Mutations in a nanobody against a secreted Pseudomonadota protein

The surface covered by this nanobody spanned several β-strands and neighbouring loops of its target, a secreted protein from Pseudomonadota. All structures and binding outcomes described here came from computation, and none was measured. Residues are numbered sequentially along each chain, not by an antibody scheme.

Target sequence: MRYCFVLLFAATPALAEPPVVEAVQAAQSGSGWRFDVTVSHPDTGWEHYADGWQVETETGDVLGTRLLAHPHETEQPFTRSLSGMSIPEGITTVYIRTKCLVDGWSRETVQYSLK

Starting nanobody: QVQLVESGGGVVQPGRSLRLSCAASGFTSSNAVMGWYRQAPGKQRELVAYIFIRSGSTRYADSVKGRFTISRDNSKNTMYLQMNSLKPEDTAVYYCAREDALPGSELYWGQGTQVTVSS

Predicted complex (target, then binder):
């Protein structure tokens, strides 16, 4: 055997640091539900920022997703909203999941009672 | 009621240029952020470039820096994306998006315009 080597480059991402849900407020209108969600995250720029949150059922079905439009390096915490969400009758509790560009969707959710 | 209407998509050969437009109407605030997102088949929607409408400050994804230029004409409430040196990986539906730079702002979307770069 002459020689054999395998060059593995493993990118080790920073420890998961999901955007923290600081507040949730929801209201129903004739056009559906509106959610105001306040998050905080140590955004550093295009390479690392909170880039979304979503509202889910208990079983993980997605009711609505709000992309976060750009990095917020100095505006922290910040509140962004999504309207017109359809929530099936009988659902009284929803779950907010957050996303970081690098780490993906958070493993945990924040529970919110609709009433 | 607010509206965003994209135009300017099409089919072009690699190395060519396209200019996208996004006409905004019904918005009452001039303190806003507008951006271009793109979504290729089977991929997540990704931010390409954004501009602060009042100041004109701009930011770009690394994949488009030096090739794409975002701009706006506030007298026409229109945002543009000049796309030069197009590559096959730029093939996507391009969406215009806008939100006011205020707490509790919503993100509004246009319908999208297809850009296809193929030889």
């Amino acid at each position: 055997m002459r020689y054999c080597f395998v060059l593995l480059f493993a990118a080790t991402p920073a420890l998961a640091e999901p955007p923290v849900v600081e507040a949730v407020q929801a209201a129903q209108s004739g056009s559906g539900w509106r959610f105001d969600v306040t998050v905080s995250h140590p955004d550093t720029g295009w390479e690392h920022y909170a880039d979304g949150w979503q509202v889910e059922t208990e079983t993980g079905d997605v009711l609505g997703t709000r992309l976060l439009a750009h990095p917020h390096e100095t505006e922290q915490p910040f509140t962004r909203s999504l309207s017109g969400m359809s929530i099936p009758e009988g659902i009284t509790t929803v779950y907010i999941r957050t996303k970081c560009l690098v780490d993906g969707w958070s493993r945990e959710t924040v529970q919110y009672s609709l009433k | 009621q607010v509206q965003l209407v994209e135009s300017g998509g099409g089919v072009v050969q690699p190395g060519r240029s396209l200019r996208l437009s996004c006409a905004a109407s019904g918005f009452t605030s001039s303190n806003a952020v507008m951006g271009w997102y793109r979504q290729a088949p089977g991929k997540q929607r990704e931010l390409v470039a954004y501009i602060f409408i009042r100041s004109g400050s701009t930011r770009y994804a690394d994949s488009v820096k030096g090739r794409f230029t975002i701009s706006r004409d506030n007298s026409k409430n229109t945002m543009y994306l000049q796309m030069n040196s197009l590559k096959p990986e730029d093939t996507a539906v391009y969406y215009c998006a806008r939100e006011d730079a205020l707490p509790g702002s919503e993100l509004y979307w246009g319908q999208g315009t297809q850009v296809t770069v193929s030889s």

Each trial mutated the parent, meaning the best binder up to that point.

Trial 1 made A101I/G104Y in CDR3. A101 had no stable contact, while G104 used its backbone to hydrogen-bond with target R34, T79 and S81. With these mutations, the complex was predicted to form more readily. Y104 kept the T79 and S81 bonds and lay against target D36 and T79, and I101 grazed target H70. The added packing probably outweighed lost contacts with target R34, L67 and A69, though the pair was tested only together. This design became the parent.

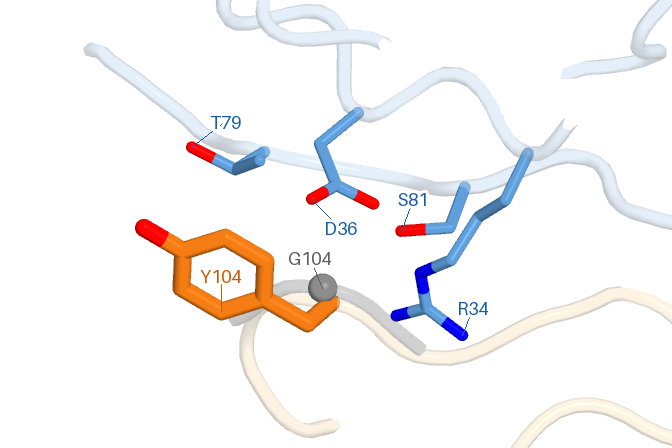
G104Y beside target R34, D36, T79 and S81, with the old residue in gray, the new side chain in orange and target residues in blue. Dashes in these pictures mark polar contacts in a single prediction; the text goes by what most predictions agree on, which may be fewer bonds.

Trial 2 made Y104S, replacing the ring that rested on target D36 and T79. The binder's modelled hold on the target loosened greatly. S104 retained only the backbone bond to target S81, and binder E106 lost its bond to the backbone of target S83. The ring seemed both to supply packing and to steady CDR3 along the target strand.

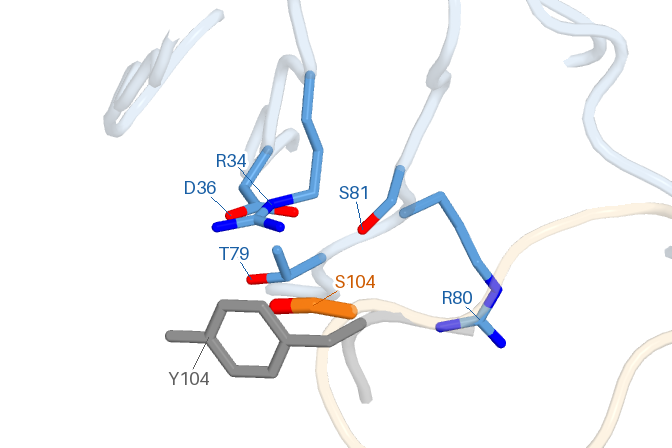
Y104S with target R34, D36, T79, R80 and S81.

Trial 3 made S29F/S57E, at CDR1 and CDR2 serines that had no lasting contact with the target. As a result, predicted affinity decreased. Neither new side chain engaged the target, and binder L107 regained contact with target L67, so the contacts did not explain the decline.

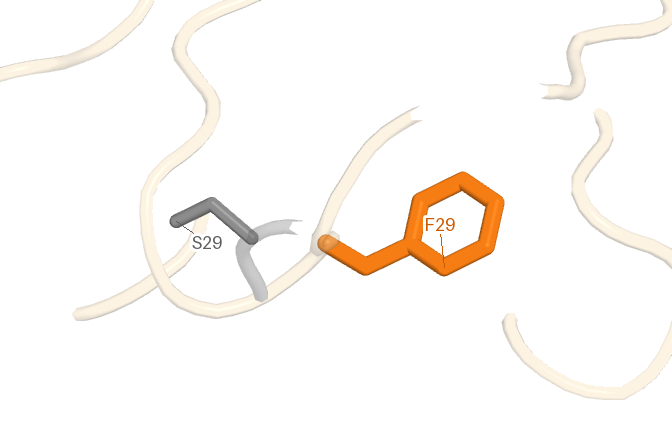
S29F, with the old binder overlaid on the new pose and no target residue near enough to draw.

Trial 4 made Y104W, enlarging the ring that lay on target D36 and T79. The mutant was predicted to rank far below the parent as a binder. W104 made the same contacts as tyrosine, but binder V33 left target H70 and binder E106 lost its bond to the target S83 backbone. The bulkier indole may have fitted only by shifting the rest of the interface.

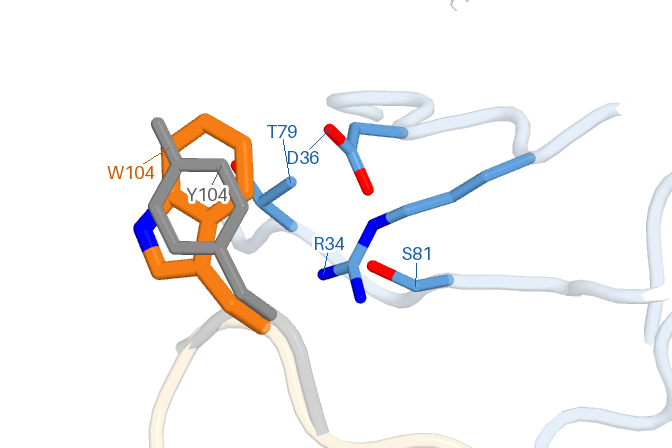
Y104W with target R34, D36, T79 and S81.

Trial 5 made I101L, at a residue that only brushed target H70. The mutation made computed binding little different, and the parent was kept. L101 settled more fully against H70 and binder E106 reached target L82, but binder V33 lost its own H70 contact. The gains and the loss plausibly cancelled.

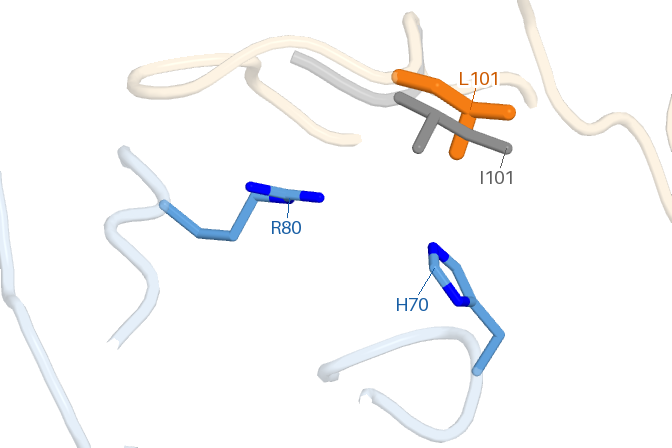
I101L with target H70 and R80.

Trial 6 made R59F/L102W. R59 had rested against target W46, and the L102 backbone had hydrogen-bonded to target R80. The mutated binder was expected to form its complex much less readily. F59 still met W46, but W102 merely skimmed R80, and binder E106 lost part of its grip on target S83, although binder L107 picked up target L67. A large ring at 102 may have distorted CDR3, but the two mutations were not separated.

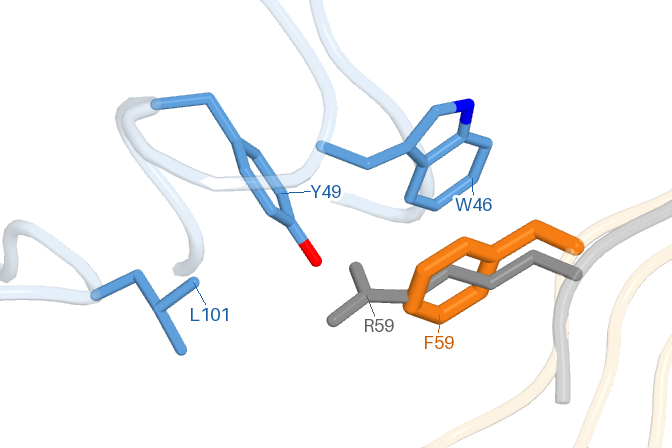
R59F with the target's W46, Y49 and L101.

Trial 7 made F52S in CDR2, removing a ring that touched target W46 and H70. The predicted hold on the target tightened. S52 made no persistent contact, while binder L107 came to rest on target L67. The phenylalanine may have crowded the target loops and kept the binder from seating well, though the contacts alone did not establish this. F52S was carried forward into the parent.

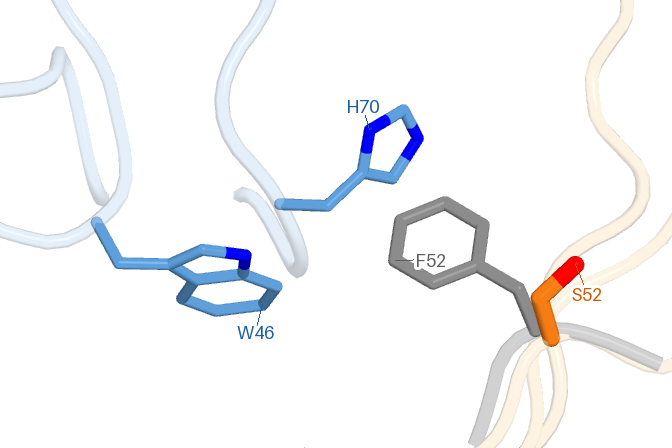
F52S with target W46 and H70.

Trial 8 made P103L/Y104R. P103 had lightly touched target T79 and R80, while Y104 had packed against target D36 and T79 and bonded through its backbone to R34, T79 and S81. Computed affinity decreased sharply. The binder could not be placed reliably, so its new contacts were unknown. Losing the tyrosine was a likely cost, and a positive charge near target R34 may have added to it.

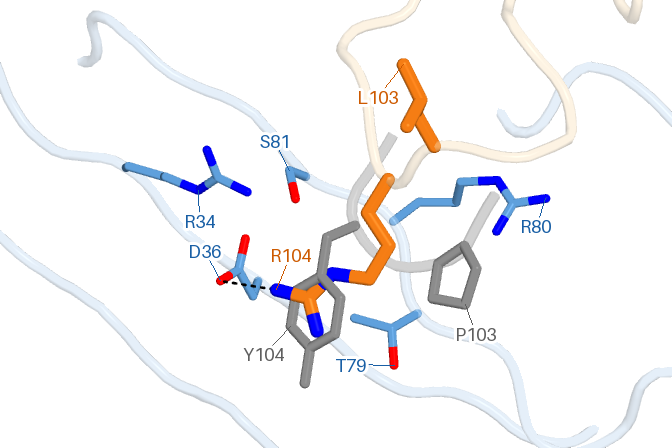
P103L/Y104R with target R34, D36, T79, R80 and S81.

Trial 9 made Y50Q/E106D. Y50 had lain against target W46 and H70. E106 had formed a salt bridge with target R34, packed against S81 and S83, and hydrogen-bonded to S83. In the predictions, this binder ranked far below the parent. Q50 kept W46 and bonded to the backbone of target A69, but both it and binder V33 lost H70. D106 kept the S83 bonds and met target L82, yet made no salt bridge. Aspartate was probably too short to reach R34, though the loss at H70 could also have mattered.

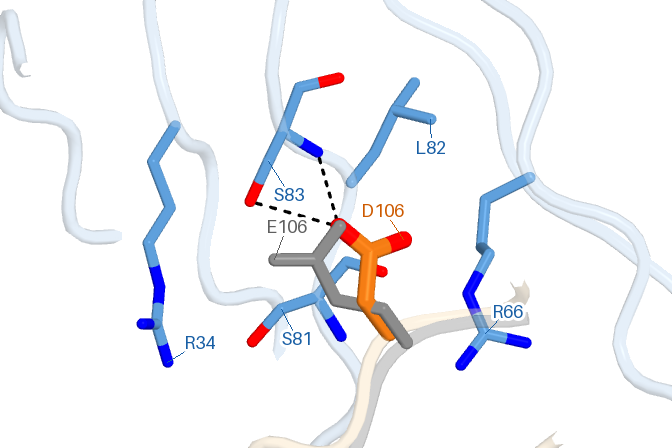
E106D with target R34, R66, S81, L82 and S83.

Trial 10 made V33Y/Y50P. V33, in CDR1, had contacted target H70, and Y50, in CDR2, both W46 and H70. Together the mutations made predicted binding much stronger. Y33 now spanned both target rings while P50 stayed against W46. Binder E99 also gained packing with target A69, and binder I101 with H70. A tyrosine presented from position 33, with a compact residue at 50 making room, appeared to let the binder sit closer. Both mutations entered the parent.

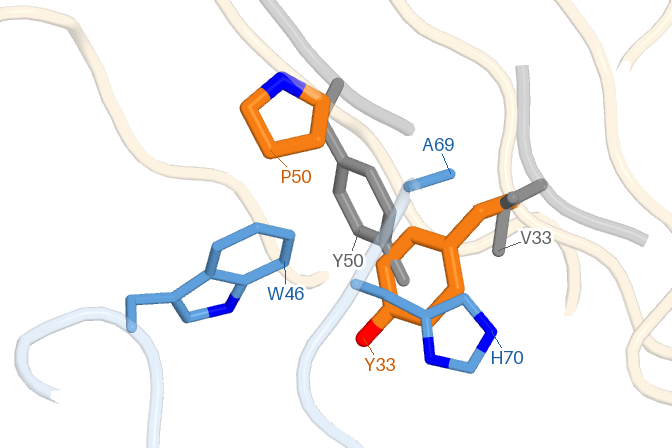
V33Y/Y50P with target W46, A69 and H70.

Trial 11 made E106A, trimming the side chain that paired with target R34 and contacted S81 and S83. After this mutation, the complex was predicted to form less readily. A106 only grazed target R66 and S81, and the backbone of binder Y104 lost its bond to R34. The glutamate probably anchored this part of CDR3 and also held R34 in position.

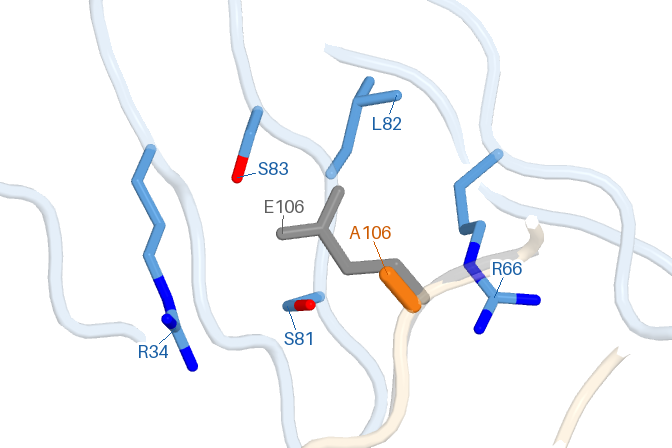
E106A with target R34, R66, S81, L82 and S83.

Trial 12 made Y104H/E106Y, changing both the ring on target D36 and T79 and the acid paired with target R34. The computed hold loosened greatly. H104 kept the packing and added a hydrogen bond to D36, and Y106 hydrogen-bonded to R34 and spread over target S81, L82 and S83. However, the salt bridge and S83 bonds vanished, as did the contacts of binder I101 with target H70 and binder L102 with target R80. The new neutral contacts apparently could not repay these losses.

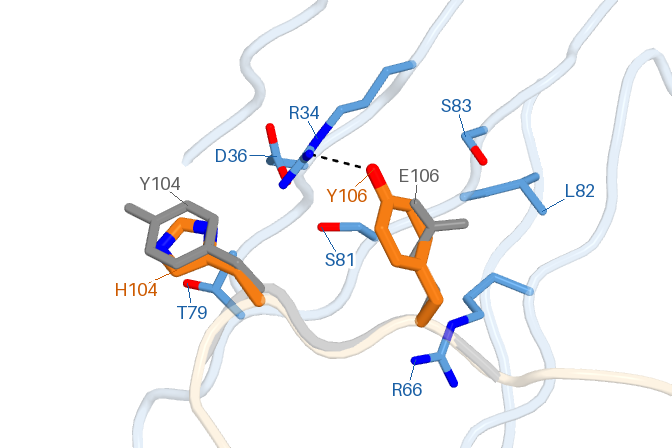
Y104H/E106Y with target R34, D36, R66, T79, S81, L82 and S83.

Trial 13 made R59A, at an arginine that in this parent leaned on target W46 and formed a salt bridge with target E47. Predicted affinity held about level, and the parent kept R59. A59 still touched W46 but lost the charge pair. That bridge was probably worth little, as is common for those exposed to water.

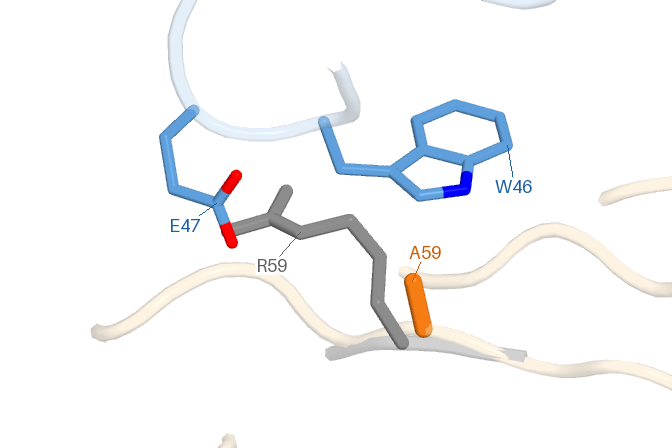
R59A with target W46 and E47.

Trial 14 made Y33A/E99Q. Y33 had covered target W46 and H70. E99 had formed salt bridges with target R66 and R80, packed against A69 and R80, and hydrogen-bonded to H70. The mutant was expected to rank below the parent as a binder. A33 scarcely reached H70, and Q99 hydrogen-bonded to R66 and H70 and kept A69, but made neither salt bridge. The missing ring, the missing charge or both could have been responsible.

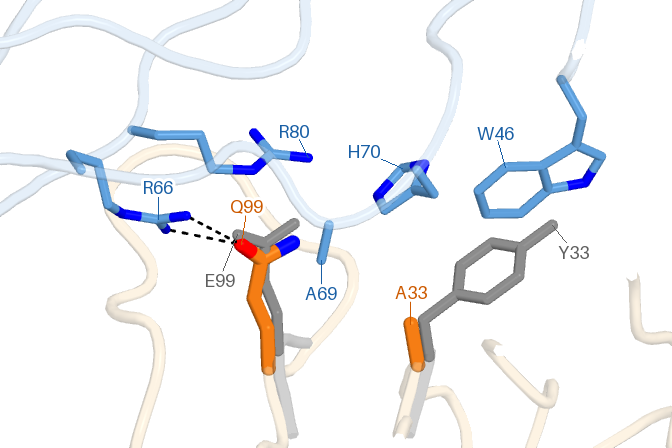
Y33A/E99Q with target W46, R66, A69, H70 and R80.

Trial 15 made E99W/Y104T, replacing the acid that bridged target R66 and R80 and the ring on target D36 and T79. These mutations made modelled binding much weaker. The resulting pose was too uncertain for contacts to be assigned. A bulky neutral indole would be a poor partner for the arginines' charge, and giving up Y104 had already been costly by itself.

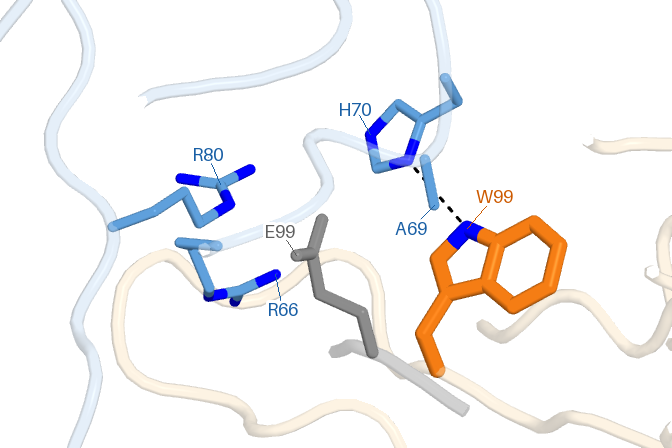
E99W with target R66, A69, H70 and R80.

Trial 16 made P103N, at a proline in glancing contact with target E75, T79 and R80. With asparagine there, the complex was computed to form far less readily. N103 packed against T79 and hydrogen-bonded to its backbone, while binder E106 lost its bond to the target S83 backbone. The new polar contact may have pulled CDR3 out of line, though the contacts hardly accounted for so large a drop.

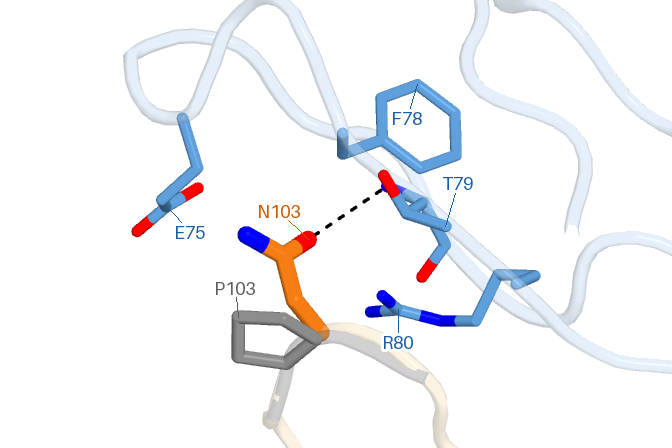
P103N with target E75, F78, T79 and R80.

Trial 17 made P103A, at the same proline that skimmed target E75, T79 and R80. The predicted hold was essentially unchanged, and the parent stayed. A103 made the same light contacts. Taken with P103N, this suggested that the position suited a small nonpolar residue and did not depend on the proline ring.

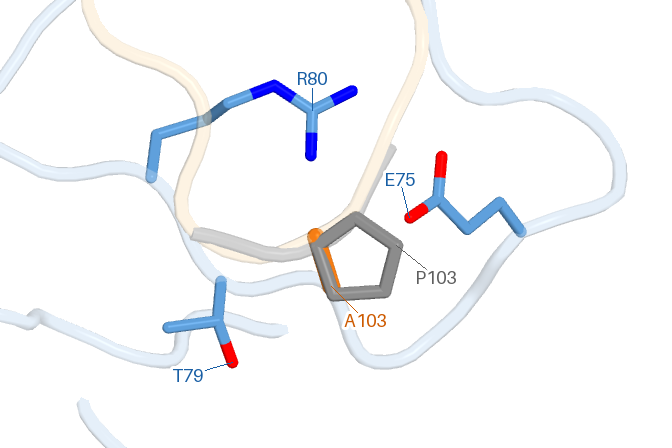
P103A with target E75, T79 and R80.

Trial 18 made Y33H/E99T, at the tyrosine spanning target W46 and H70 and the glutamate paired with target R66 and R80. As a result, modelled affinity decreased. H33 kept H70 but not W46, and T99 only brushed target R66, A69 and H70. As in trial 14, a smaller side chain at 33 and a lost charge at 99 were both plausible causes.

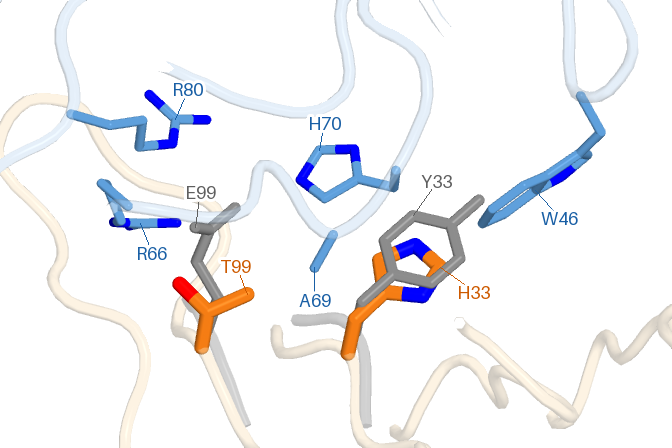
Y33H/E99T with target W46, R66, A69, H70 and R80.

The best design overall came from trial 10 and carried V33Y/Y50P/F52S/A101I/G104Y. It was predicted to bind far better than the starting nanobody, with a confidently modelled interface.

Final nanobody: QVQLVESGGGVVQPGRSLRLSCAASGFTSSNAYMGWYRQAPGKQRELVAPISIRSGSTRYADSVKGRFTISRDNSKNTMYLQMNSLKPEDTAVYYCAREDILPYSELYWGQGTQVTVSS

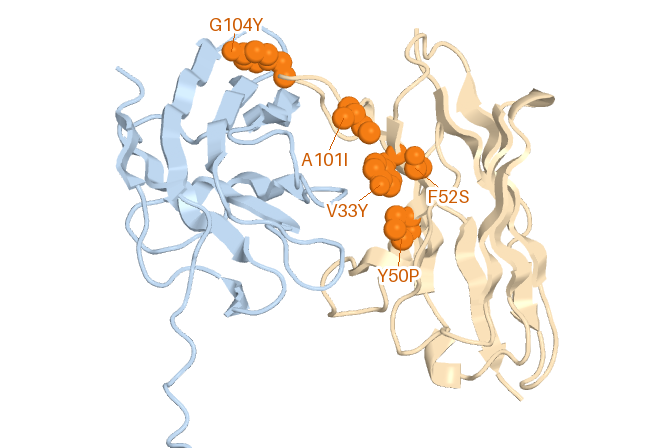
The whole final complex, with the target in pale blue, the binder in pale orange and the side chains that differ from the start as orange spheres.

The predictions favored a CDR3 laid along the target strand from T79 to S83, secured by backbone hydrogen bonds from binder L102, Y104 and S105. Tyrosine was the best residue tried at 104, against target D36 and T79, where both serine and tryptophan fared far worse. Glutamate at 106 had the charge and reach to engage target R34 and S83. Glutamate at 99, facing target R66 and R80, also appeared favored, although it was never mutated alone. Binder position 103 accepted proline or alanine, and 101 accepted isoleucine or leucine beside target H70.

At target W46 and H70, the favored arrangement was a binder tyrosine at 33 together with proline at 50 and a small serine at 52, while the charge at 59 was dispensable. Binder Y37, R45, L107 and W109 surrounded target L67 but were not varied. The predictions argued against replacing Y104, removing the acids that faced the target's arginines or putting asparagine at 103 and, less certainly, against adding bulk at 99, 102 or 103. New contacts tended not to help when they came at the expense of the bonds holding CDR3 to the strand.